# Recognition of CopC by a helical minibinder

The binder covers a patch of strands and loops on CopC, a periplasmic copper homeostasis protein from Oxalobacteraceae, where nonpolar side chains lie among charged ones.

Target sequence: MALLLTLASATGGAWAHAALQSASPAASAVLAKAPKEIRLSFNEAVEGPFSKIALSDAQHAAVALPAVQLDAKNPKVMTVAVPPLKPGTYQVQWSTMTRDGHKTKGQYSFQVK

Starting binder, 89 residues: SPEAEAFMRRILASFAEILADYVQDGEDADQLMANHAEFLVRKVGIRRGQIPQFRREMRENIAGLPPELRRQVEPLIETVARFIERGLQ

Computed backbone of the complex, before any changes:
């Protein structure tokens, strides 16, 4: 998580780039229960049409997810429902575009016991 | 206005990068092009009269890509342009 935020923080003037501010599950989390959703919060509003979340298991097999949704009341938050997950390590890959037109992406992992 | 033109150019630059990522990642991108055209029309304000500019700038934005990648992105640009021409549902 922190490394992705650091890489996304390049600035050339008055504009800030979108950075992933928090995630649920959190990066490197070890969960006793499989999550029912992935929730990503950014430091600025993002555009739903360009917002994607992909999930893969430790063998890099894709876990099918429905379309990402922006939170109806907070355009800085995107969510996706997650099917039941077996114990294991999972990689989240995300990408989006901010309203000011900046493309950004990142990845992180979590574990289900 | 100059501000609106600069904003559009920035969006189109990012959009070209996104299309290239779809191709490199093996995305089934065709199903996304209608949603992307809707964004360009409704949120960015691209009008039918600007479609030649859209095509020109998108081709310029991908000109530096490896030829194989560029050849795969070009049809996506045209698909988006056609959705913009038809208008949106």
């Amino acid at each position: 998580m922190a490394l992705l935020l650091t890489l996304a923080s390049a600035t050339g003037g008055a504009w800030a780039h979108a950075a992933l501010q928090s995630a649920s599950p959190a990066a490197s989390a070890v969960l006793a229960k499989a999550p029912k959703e992935i929730r990503l919060s950014f430091n600025e509003a993002v555009e739903g049409p360009f917002s994607k979340i992909a999930l893969s298991d430790a063998q890099h097999a894709a876990v099918a997810l429905p379309a990402v949704q922006l939170d109806a009341k907070n355009p800085k938050v995107m969510t996706v429902a997650v099917p039941p997950l077996k114990p294991g390590t999972y990689q989240v890959q995300w990408s989006t575009m901010t309203r000011d037109g900046h493309k950004t992406k990142g990845q992180y992992s979590f574990q289900v016991k | 206005s100059p501000e609106a033109e600069a904003f559009m150019r920035r969006i189109l630059a990012s959009f070209a990068e996104i299309l290239a990522d779809y191709v490199q990642d093996g995305e089934d991108a065709d199903q996304l092009m209608a949603n992307h055209a809707e964004f360009l029309v409704r949120k960015v304000g691209i009008r039918r009269g600007q479609i030649p500019q859209f095509r020109r700038e998108m081709r310029e934005n991908i000109a530096g890509l490896p030829p194989e990648l560029r050849r795969q992105v070009e049809p996506l640009i045209e698909t988006v342009a056609r959705f913009i021409e038809r208008g949106l549902q």

Binder helix 1 runs along the target from Asp100 to Lys103 and also meets its Phe50 and Met97. The following loop reaches target Lys52, and helix 2 covers target Glu47, Pro49 and Phe50. All structures and outcomes here come from prediction, not measurement. Each step changes the incumbent, the best binder so far.

## 1. Glu17→Leu + Phe39→Tyr

Glu17 in helix 1 rests against target Lys103, and Phe39 in helix 2 against target Glu47, Pro49 and Phe50. Once both changes are in the sequence, predicted affinity is lower, so the starting design stays. Leu17 keeps its contact. Tyr39 hydrogen-bonds to target Glu47, which loses its salt bridge to binder Lys43, possibly a poor exchange.

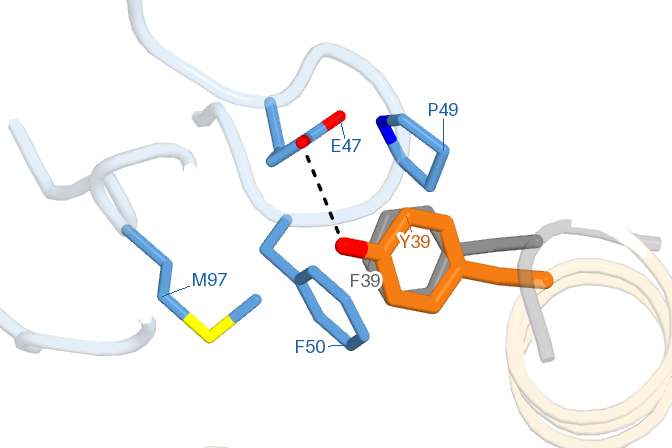
Phe39→Tyr beside target Glu47, Pro49, Phe50 and Met97, with the old side chain gray, the new one orange and the target blue. Only one of the repeated predictions is pictured each time, with dashes for its possible hydrogen bonds; the discussion ignores those that don't recur across predictions.

## 2. Asn35→Ser + Phe83→Arg

Asn35 in helix 2 grazes target Pro49, while Phe83 in helix 4 has no lasting target contact. The pair strengthens modelled binding and is kept. Ser35 and binder Leu32 now meet target Phe50, and binder Ile11 and Ser14 reach target Met97. The smaller serine may allow closer seating, though Arg83 could contribute indirectly.

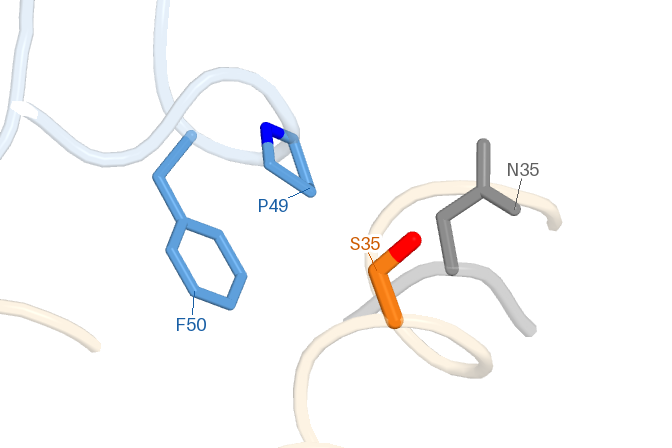
Asn35→Ser near target Pro49 and Phe50.

## 3. His36→Met

His36 in helix 2 lies against target Phe50. The binder with methionine is predicted to outbind the incumbent, and replaces it. The partner is the same, but a flexible, nonpolar chain probably fits the aromatic ring better than a polar imidazole does.

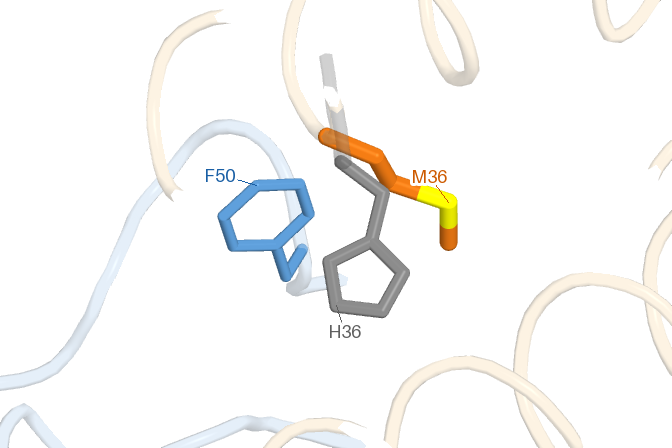
His36→Met beside target Phe50.

## 4. Glu17→Gln + Met36→Arg

Glu17 touches target Lys103, and Met36 touches target Phe50. Introducing these changes sharply decreases computed affinity, and they are dropped. No reliable bound structure emerges. Burying a charge against the phenyl ring is a plausible cost, although the glutamine's share is unknown.

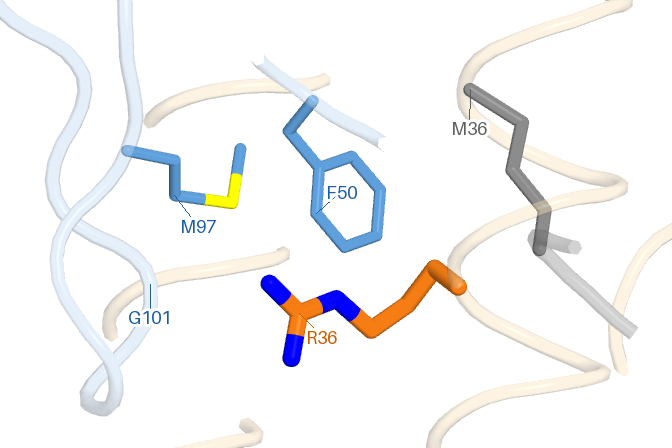
Met36→Arg with target Phe50, Met97 and Gly101.

## 5. Ile18→Asp + Glu27→Trp

Ile18 in helix 1 contacts target Phe50 and Lys103, while Glu27 in the loop forms a salt bridge with target Lys52. With both replaced, expected affinity is far lower, and the incumbent stands. Asp18 pairs with target Lys103 and Trp27 reaches target Leu65 to Ala67, but binder Phe7 and Arg10 lose their hold on target Asp100. The new contacts apparently cannot repay the lost packing and loop charge.

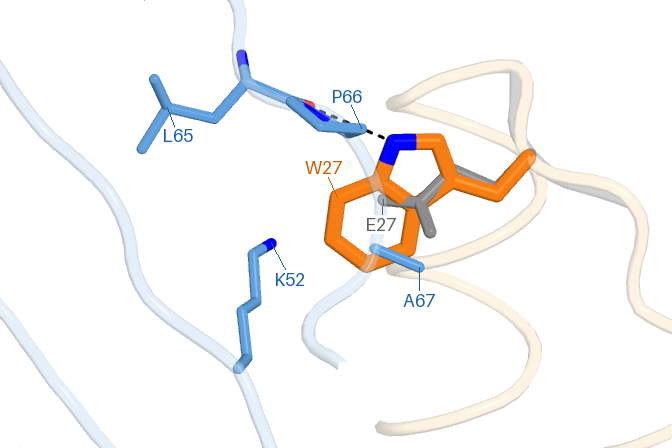
Glu27→Trp near target Lys52, Leu65, Pro66 and Ala67, with the old binder overlaid on the new pose.

## 6. Arg10→Tyr + Asp25→Asn

In helix 1, Arg10 hydrogen-bonds to the backbone of target Asp100 and leans on target His102, while Asp25 pairs with target Lys52. These changes weaken predicted binding and are discarded. Tyr10 lies on target Gly101 and His102 without the hydrogen bond, and Asn25 gives up the salt bridge. Poorer polar matching may be responsible, but neither change is isolated.

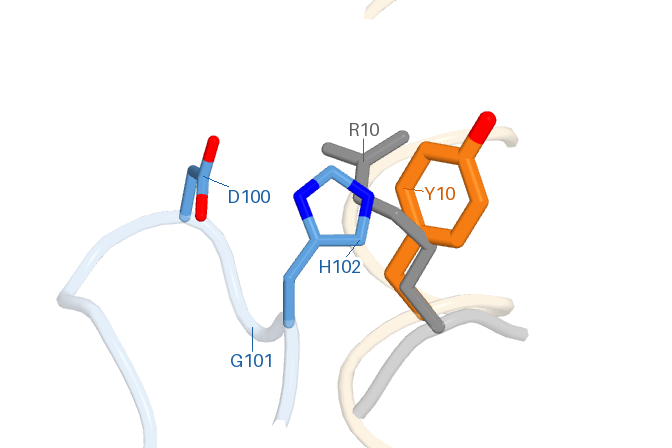
Arg10→Tyr beside target Asp100, Gly101 and His102.

## 7. Phe7→Met + Arg10→Asn

Phe7 in helix 1 rests on target Asp100, whose backbone Arg10 engages. The altered binder roughly matches the incumbent in predicted affinity and is not adopted. Met7 keeps its contact, and Asn10 hydrogen-bonds to target His102. A new salt bridge from binder Glu17 to target Lys103 may offset the one lost between binder Asp25 and target Lys52.

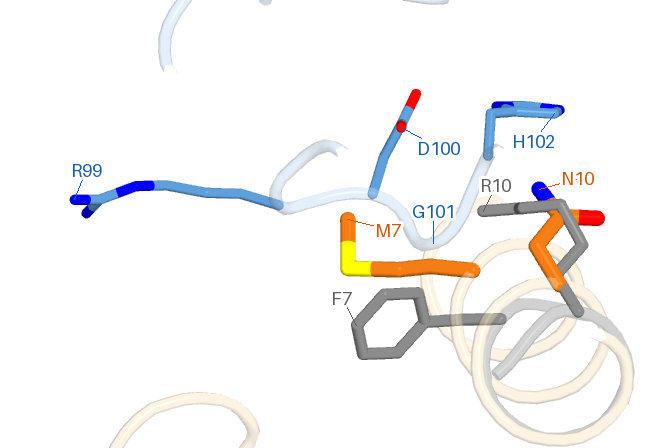
Arg10→Asn and Phe7→Met along target Arg99 to His102.

## 8. Arg10→Ser + Leu32→Phe

Arg10 engages target Asp100 and His102, and Leu32 in helix 2 touches target Phe50. Introducing the pair greatly decreases modelled affinity, so neither is kept. Ser10 finds hydrogen bonds to target Gly101 and His102. Phe32 still touches target Phe50, but binder Met36 no longer does, suggesting that the larger ring crowds it out.

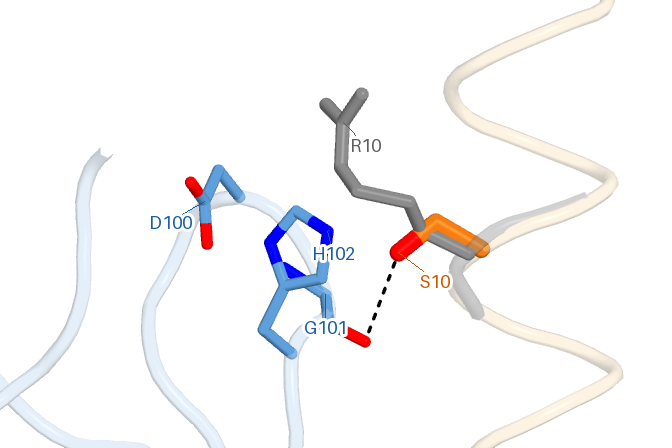
Arg10→Ser with target Asp100, Gly101 and His102.

## 9. Met33→Thr

Met33 in helix 2 makes no persistent target contact. Once threonine is in place, predicted affinity is essentially unchanged, and methionine stays. Thr33 is likewise clear of the target, which probably explains the indifference.

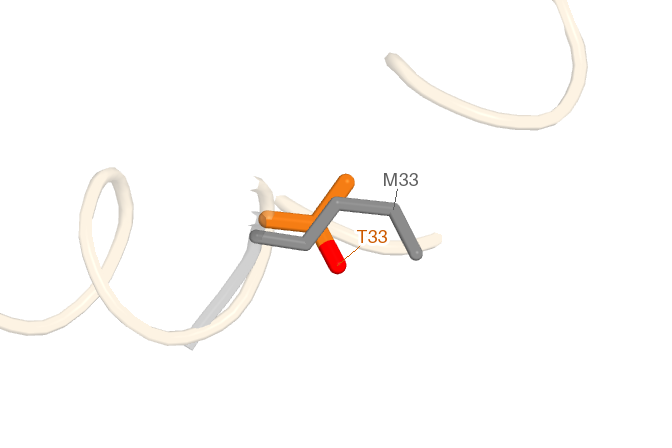
Met33→Thr, with no target residue near enough to draw.

## 10. Ile11→Gln + Glu27→Gln

Ile11 in helix 1 sits against target Met97 and Gly101, and Glu27 pairs with target Lys52. The changes severely weaken computed binding and are rejected. Gln11 only skims the surface, while Gln27 makes a hydrogen bond in place of the salt bridge. The lost charge, a long polar chain at position 11, or both may be costly.

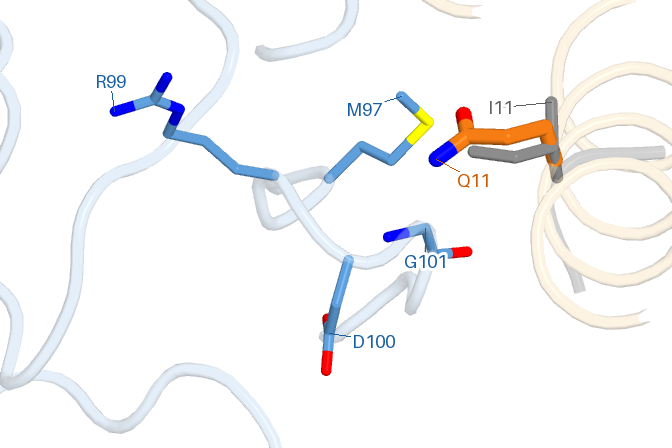
Ile11→Gln near target Met97, Arg99, Asp100 and Gly101.

## 11. Arg10→Asn

Arg10, the partner of target Asp100 and His102, now changes alone. This binder is expected to bind about as well as the incumbent, which remains. Asn10 preserves the backbone hydrogen bond and touches target Gly101 and His102, so arginine's length and charge seem dispensable.

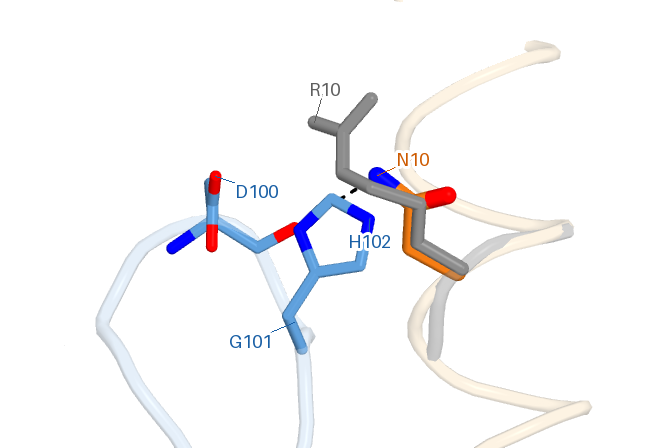
Arg10→Asn beside target Asp100, Gly101 and His102.

## 12. Phe15→Met + Asp21→Gln

In helix 1, Phe15 spans target Phe50 and Met97, and Asp21 forms a salt bridge with target Lys103. Introducing both changes decreases predicted affinity, and the incumbent holds. Met15 reaches only target Phe50, and Gln21 disengages. Binder Glu17 takes over the salt bridge, apparently without making up for these losses.

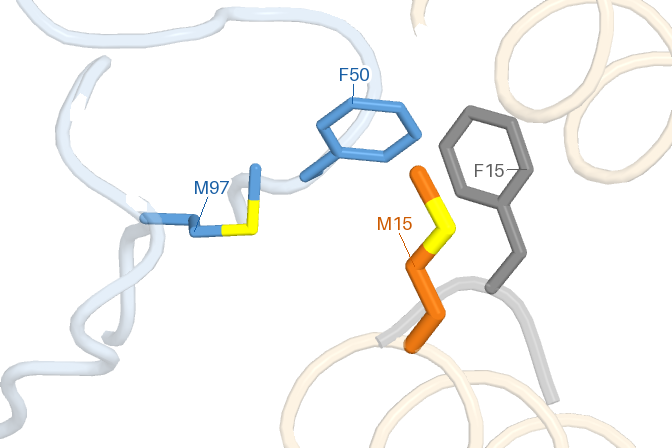
Phe15→Met with target Phe50 and Met97.

## 13. Glu17→Gln + Met36→Gln

Glu17 lies on target Lys103, and Met36 on target Phe50. With both glutamines present, modelled affinity is far lower, and they are dropped. The binder shifts: Gln17 loses contact and Gln36 moves to target Pro49. As in step 4, polarity at position 36 may be to blame, but both steps also carry Glu17→Gln.

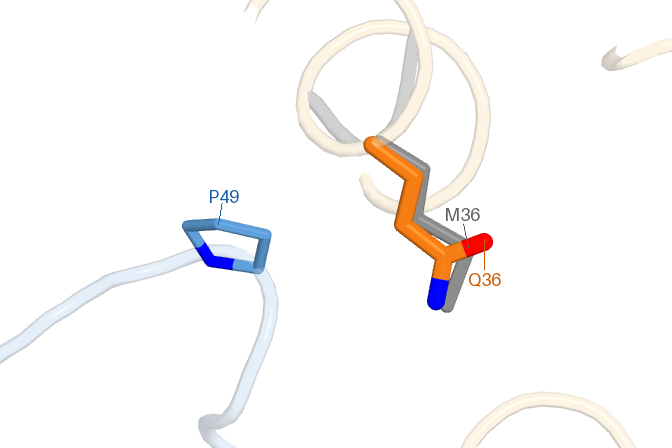
Met36→Gln near target Pro49, with the old binder overlaid on the new pose.

## 14. Ile11→Thr + Gly87→Leu

Ile11 contacts target Met97 and Gly101, while Gly87 in helix 4 has no stable target partner. Together the changes strengthen predicted binding and are carried forward. Thr11 merely brushes target Gly101, Leu87 stays off the interface, and binder Tyr22 settles against target Lys52. These contacts do not clearly explain the gain, though leucine may stabilize its helix better than glycine.

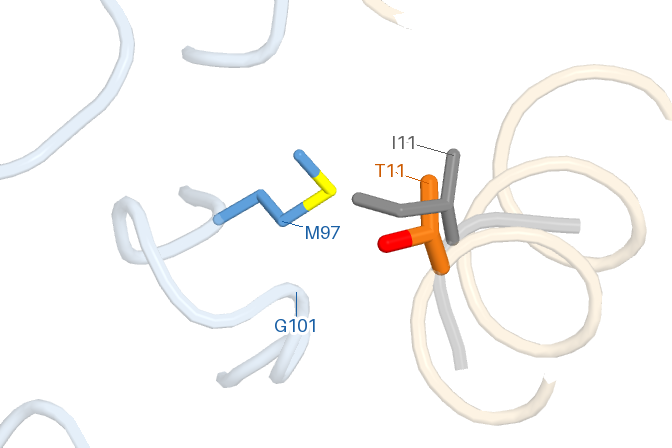
Ile11→Thr near target Met97 and Gly101.

## 15. Phe7→Leu + Tyr22→Val

In helix 1, Phe7 touches target Asp100 and Tyr22 touches target Lys52. The resulting binder is predicted to underperform the incumbent and is set aside. Leu7 keeps its contact, but Val22 does not. Valine probably lacks the reach to cover the lysine, and it also suits helices less well.

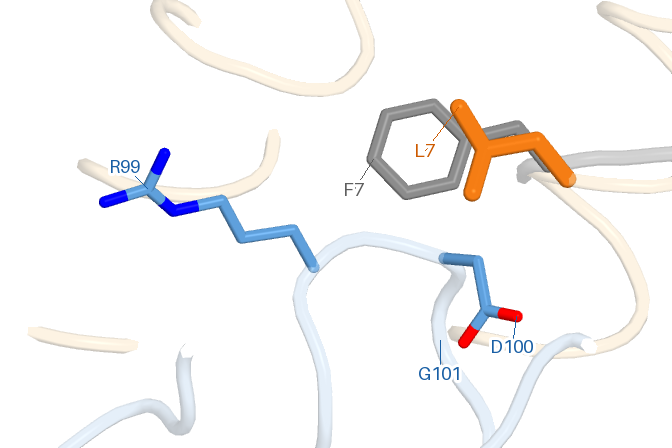
Phe7→Leu beside target Arg99, Asp100 and Gly101.

## 16. Leu32→Phe + Lys43→Met

In helix 2, Leu32 meets target Phe50, and Lys43 now only grazes target Glu47. Introducing the pair steeply decreases computed affinity, and neither survives. Met43 touches target Arg99. Phe32 contacts target Phe50 while binder Met36 again loses it, supporting the crowding inferred in step 8 without isolating it.

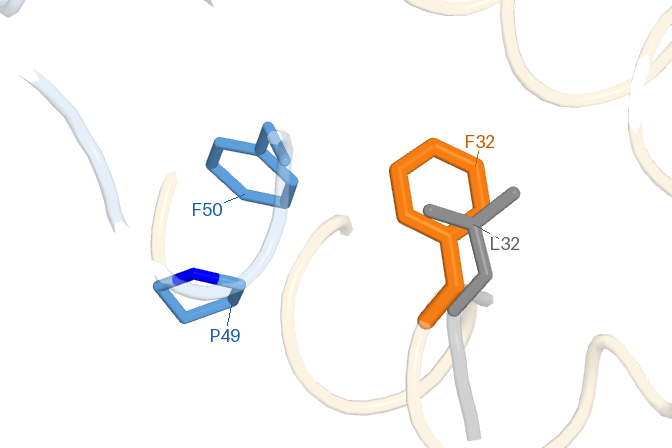
Leu32→Phe beside target Pro49 and Phe50.

## 17. Glu17→Leu + Ile18→Tyr

Glu17 and Ile18 both lie against target Lys103. Once they are replaced, expected affinity is lower, so the incumbent stays. Leu17 keeps its contact, and Tyr18 hydrogen-bonds to the target backbone at Phe50, Thr96 and Met97. However, binder Tyr22 and Asp25 release target Lys52, perhaps because the bulky ring reseats the helix.

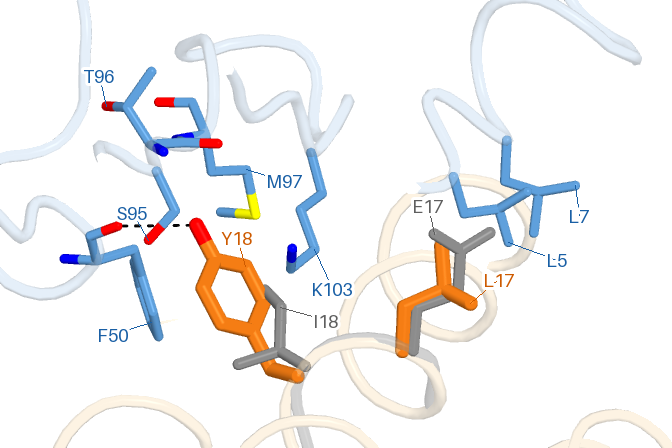
Ile18→Tyr and Glu17→Leu near target Phe50, Thr96, Met97 and Lys103, with the old binder overlaid on the new pose.

## 18. Glu27→Asp

Glu27 forms the loop's salt bridge with target Lys52. Shortening it leaves predicted binding about as it is, and glutamate is retained. Asp27 makes the same bridge, suggesting that charge matters more here than length.

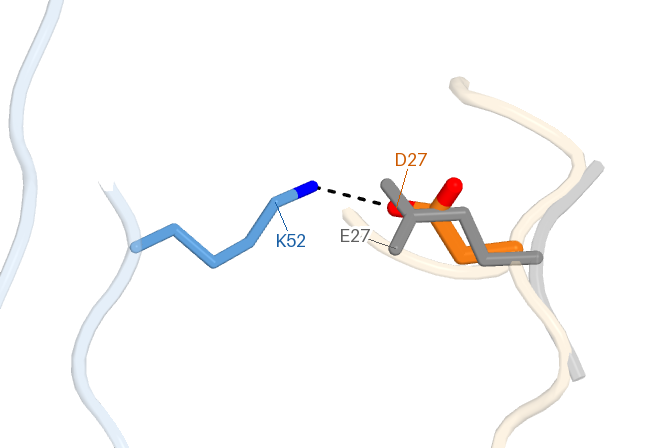
Glu27→Asp beside target Lys52.

## What CopC wants from a binder

The best design is that of step 14, carrying Asn35→Ser + Phe83→Arg + His36→Met + Ile11→Thr + Gly87→Leu. It is predicted to bind far better than the start, and its interface is modelled with confidence.

Final sequence: SPEAEAFMRRTLASFAEILADYVQDGEDADQLMASMAEFLVRKVGIRRGQIPQFRREMRENIAGLPPELRRQVEPLIETVARRIERLLQ

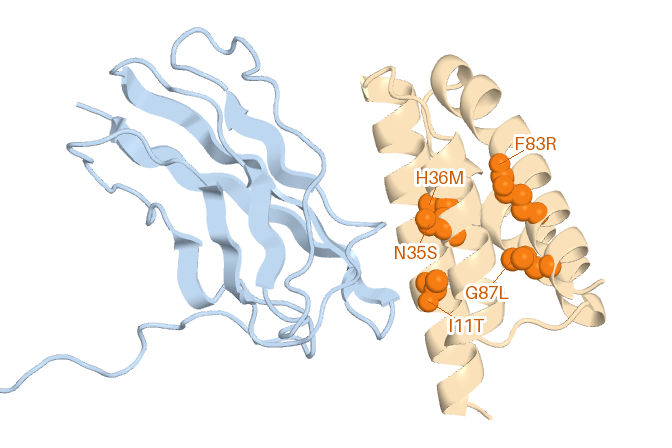
The final complex, with the target pale blue, the binder pale orange and side chains that differ from the start as orange spheres.

The predictions favor a snug, mostly nonpolar enclosure around target Phe50, built from binder Phe15, Leu32, Met36, Phe39 and a small Ser35, with the phenylalanines extending to target Met97. Only Met36 shows its benefit in isolation.

They also favor acids facing the lysines. Binder Asp21 pairs with target Lys103, which is flanked by binder Glu17 and Ile18. Binder Asp25 and either acid at position 27 pair with target Lys52, alongside binder Tyr22. From Asp100 to Lys103 the target offers backbone hydrogen bonds, met by binder Ser14 and by arginine or asparagine at position 10, with binder Phe7 packed nearby.

On the evidence of paired changes, the predictions disfavor arginine or glutamine at binder position 36, phenylalanine at 32, aspartate or tyrosine at 18, and removal of the acids facing the lysines. New contacts are a poor guide when they displace established ones.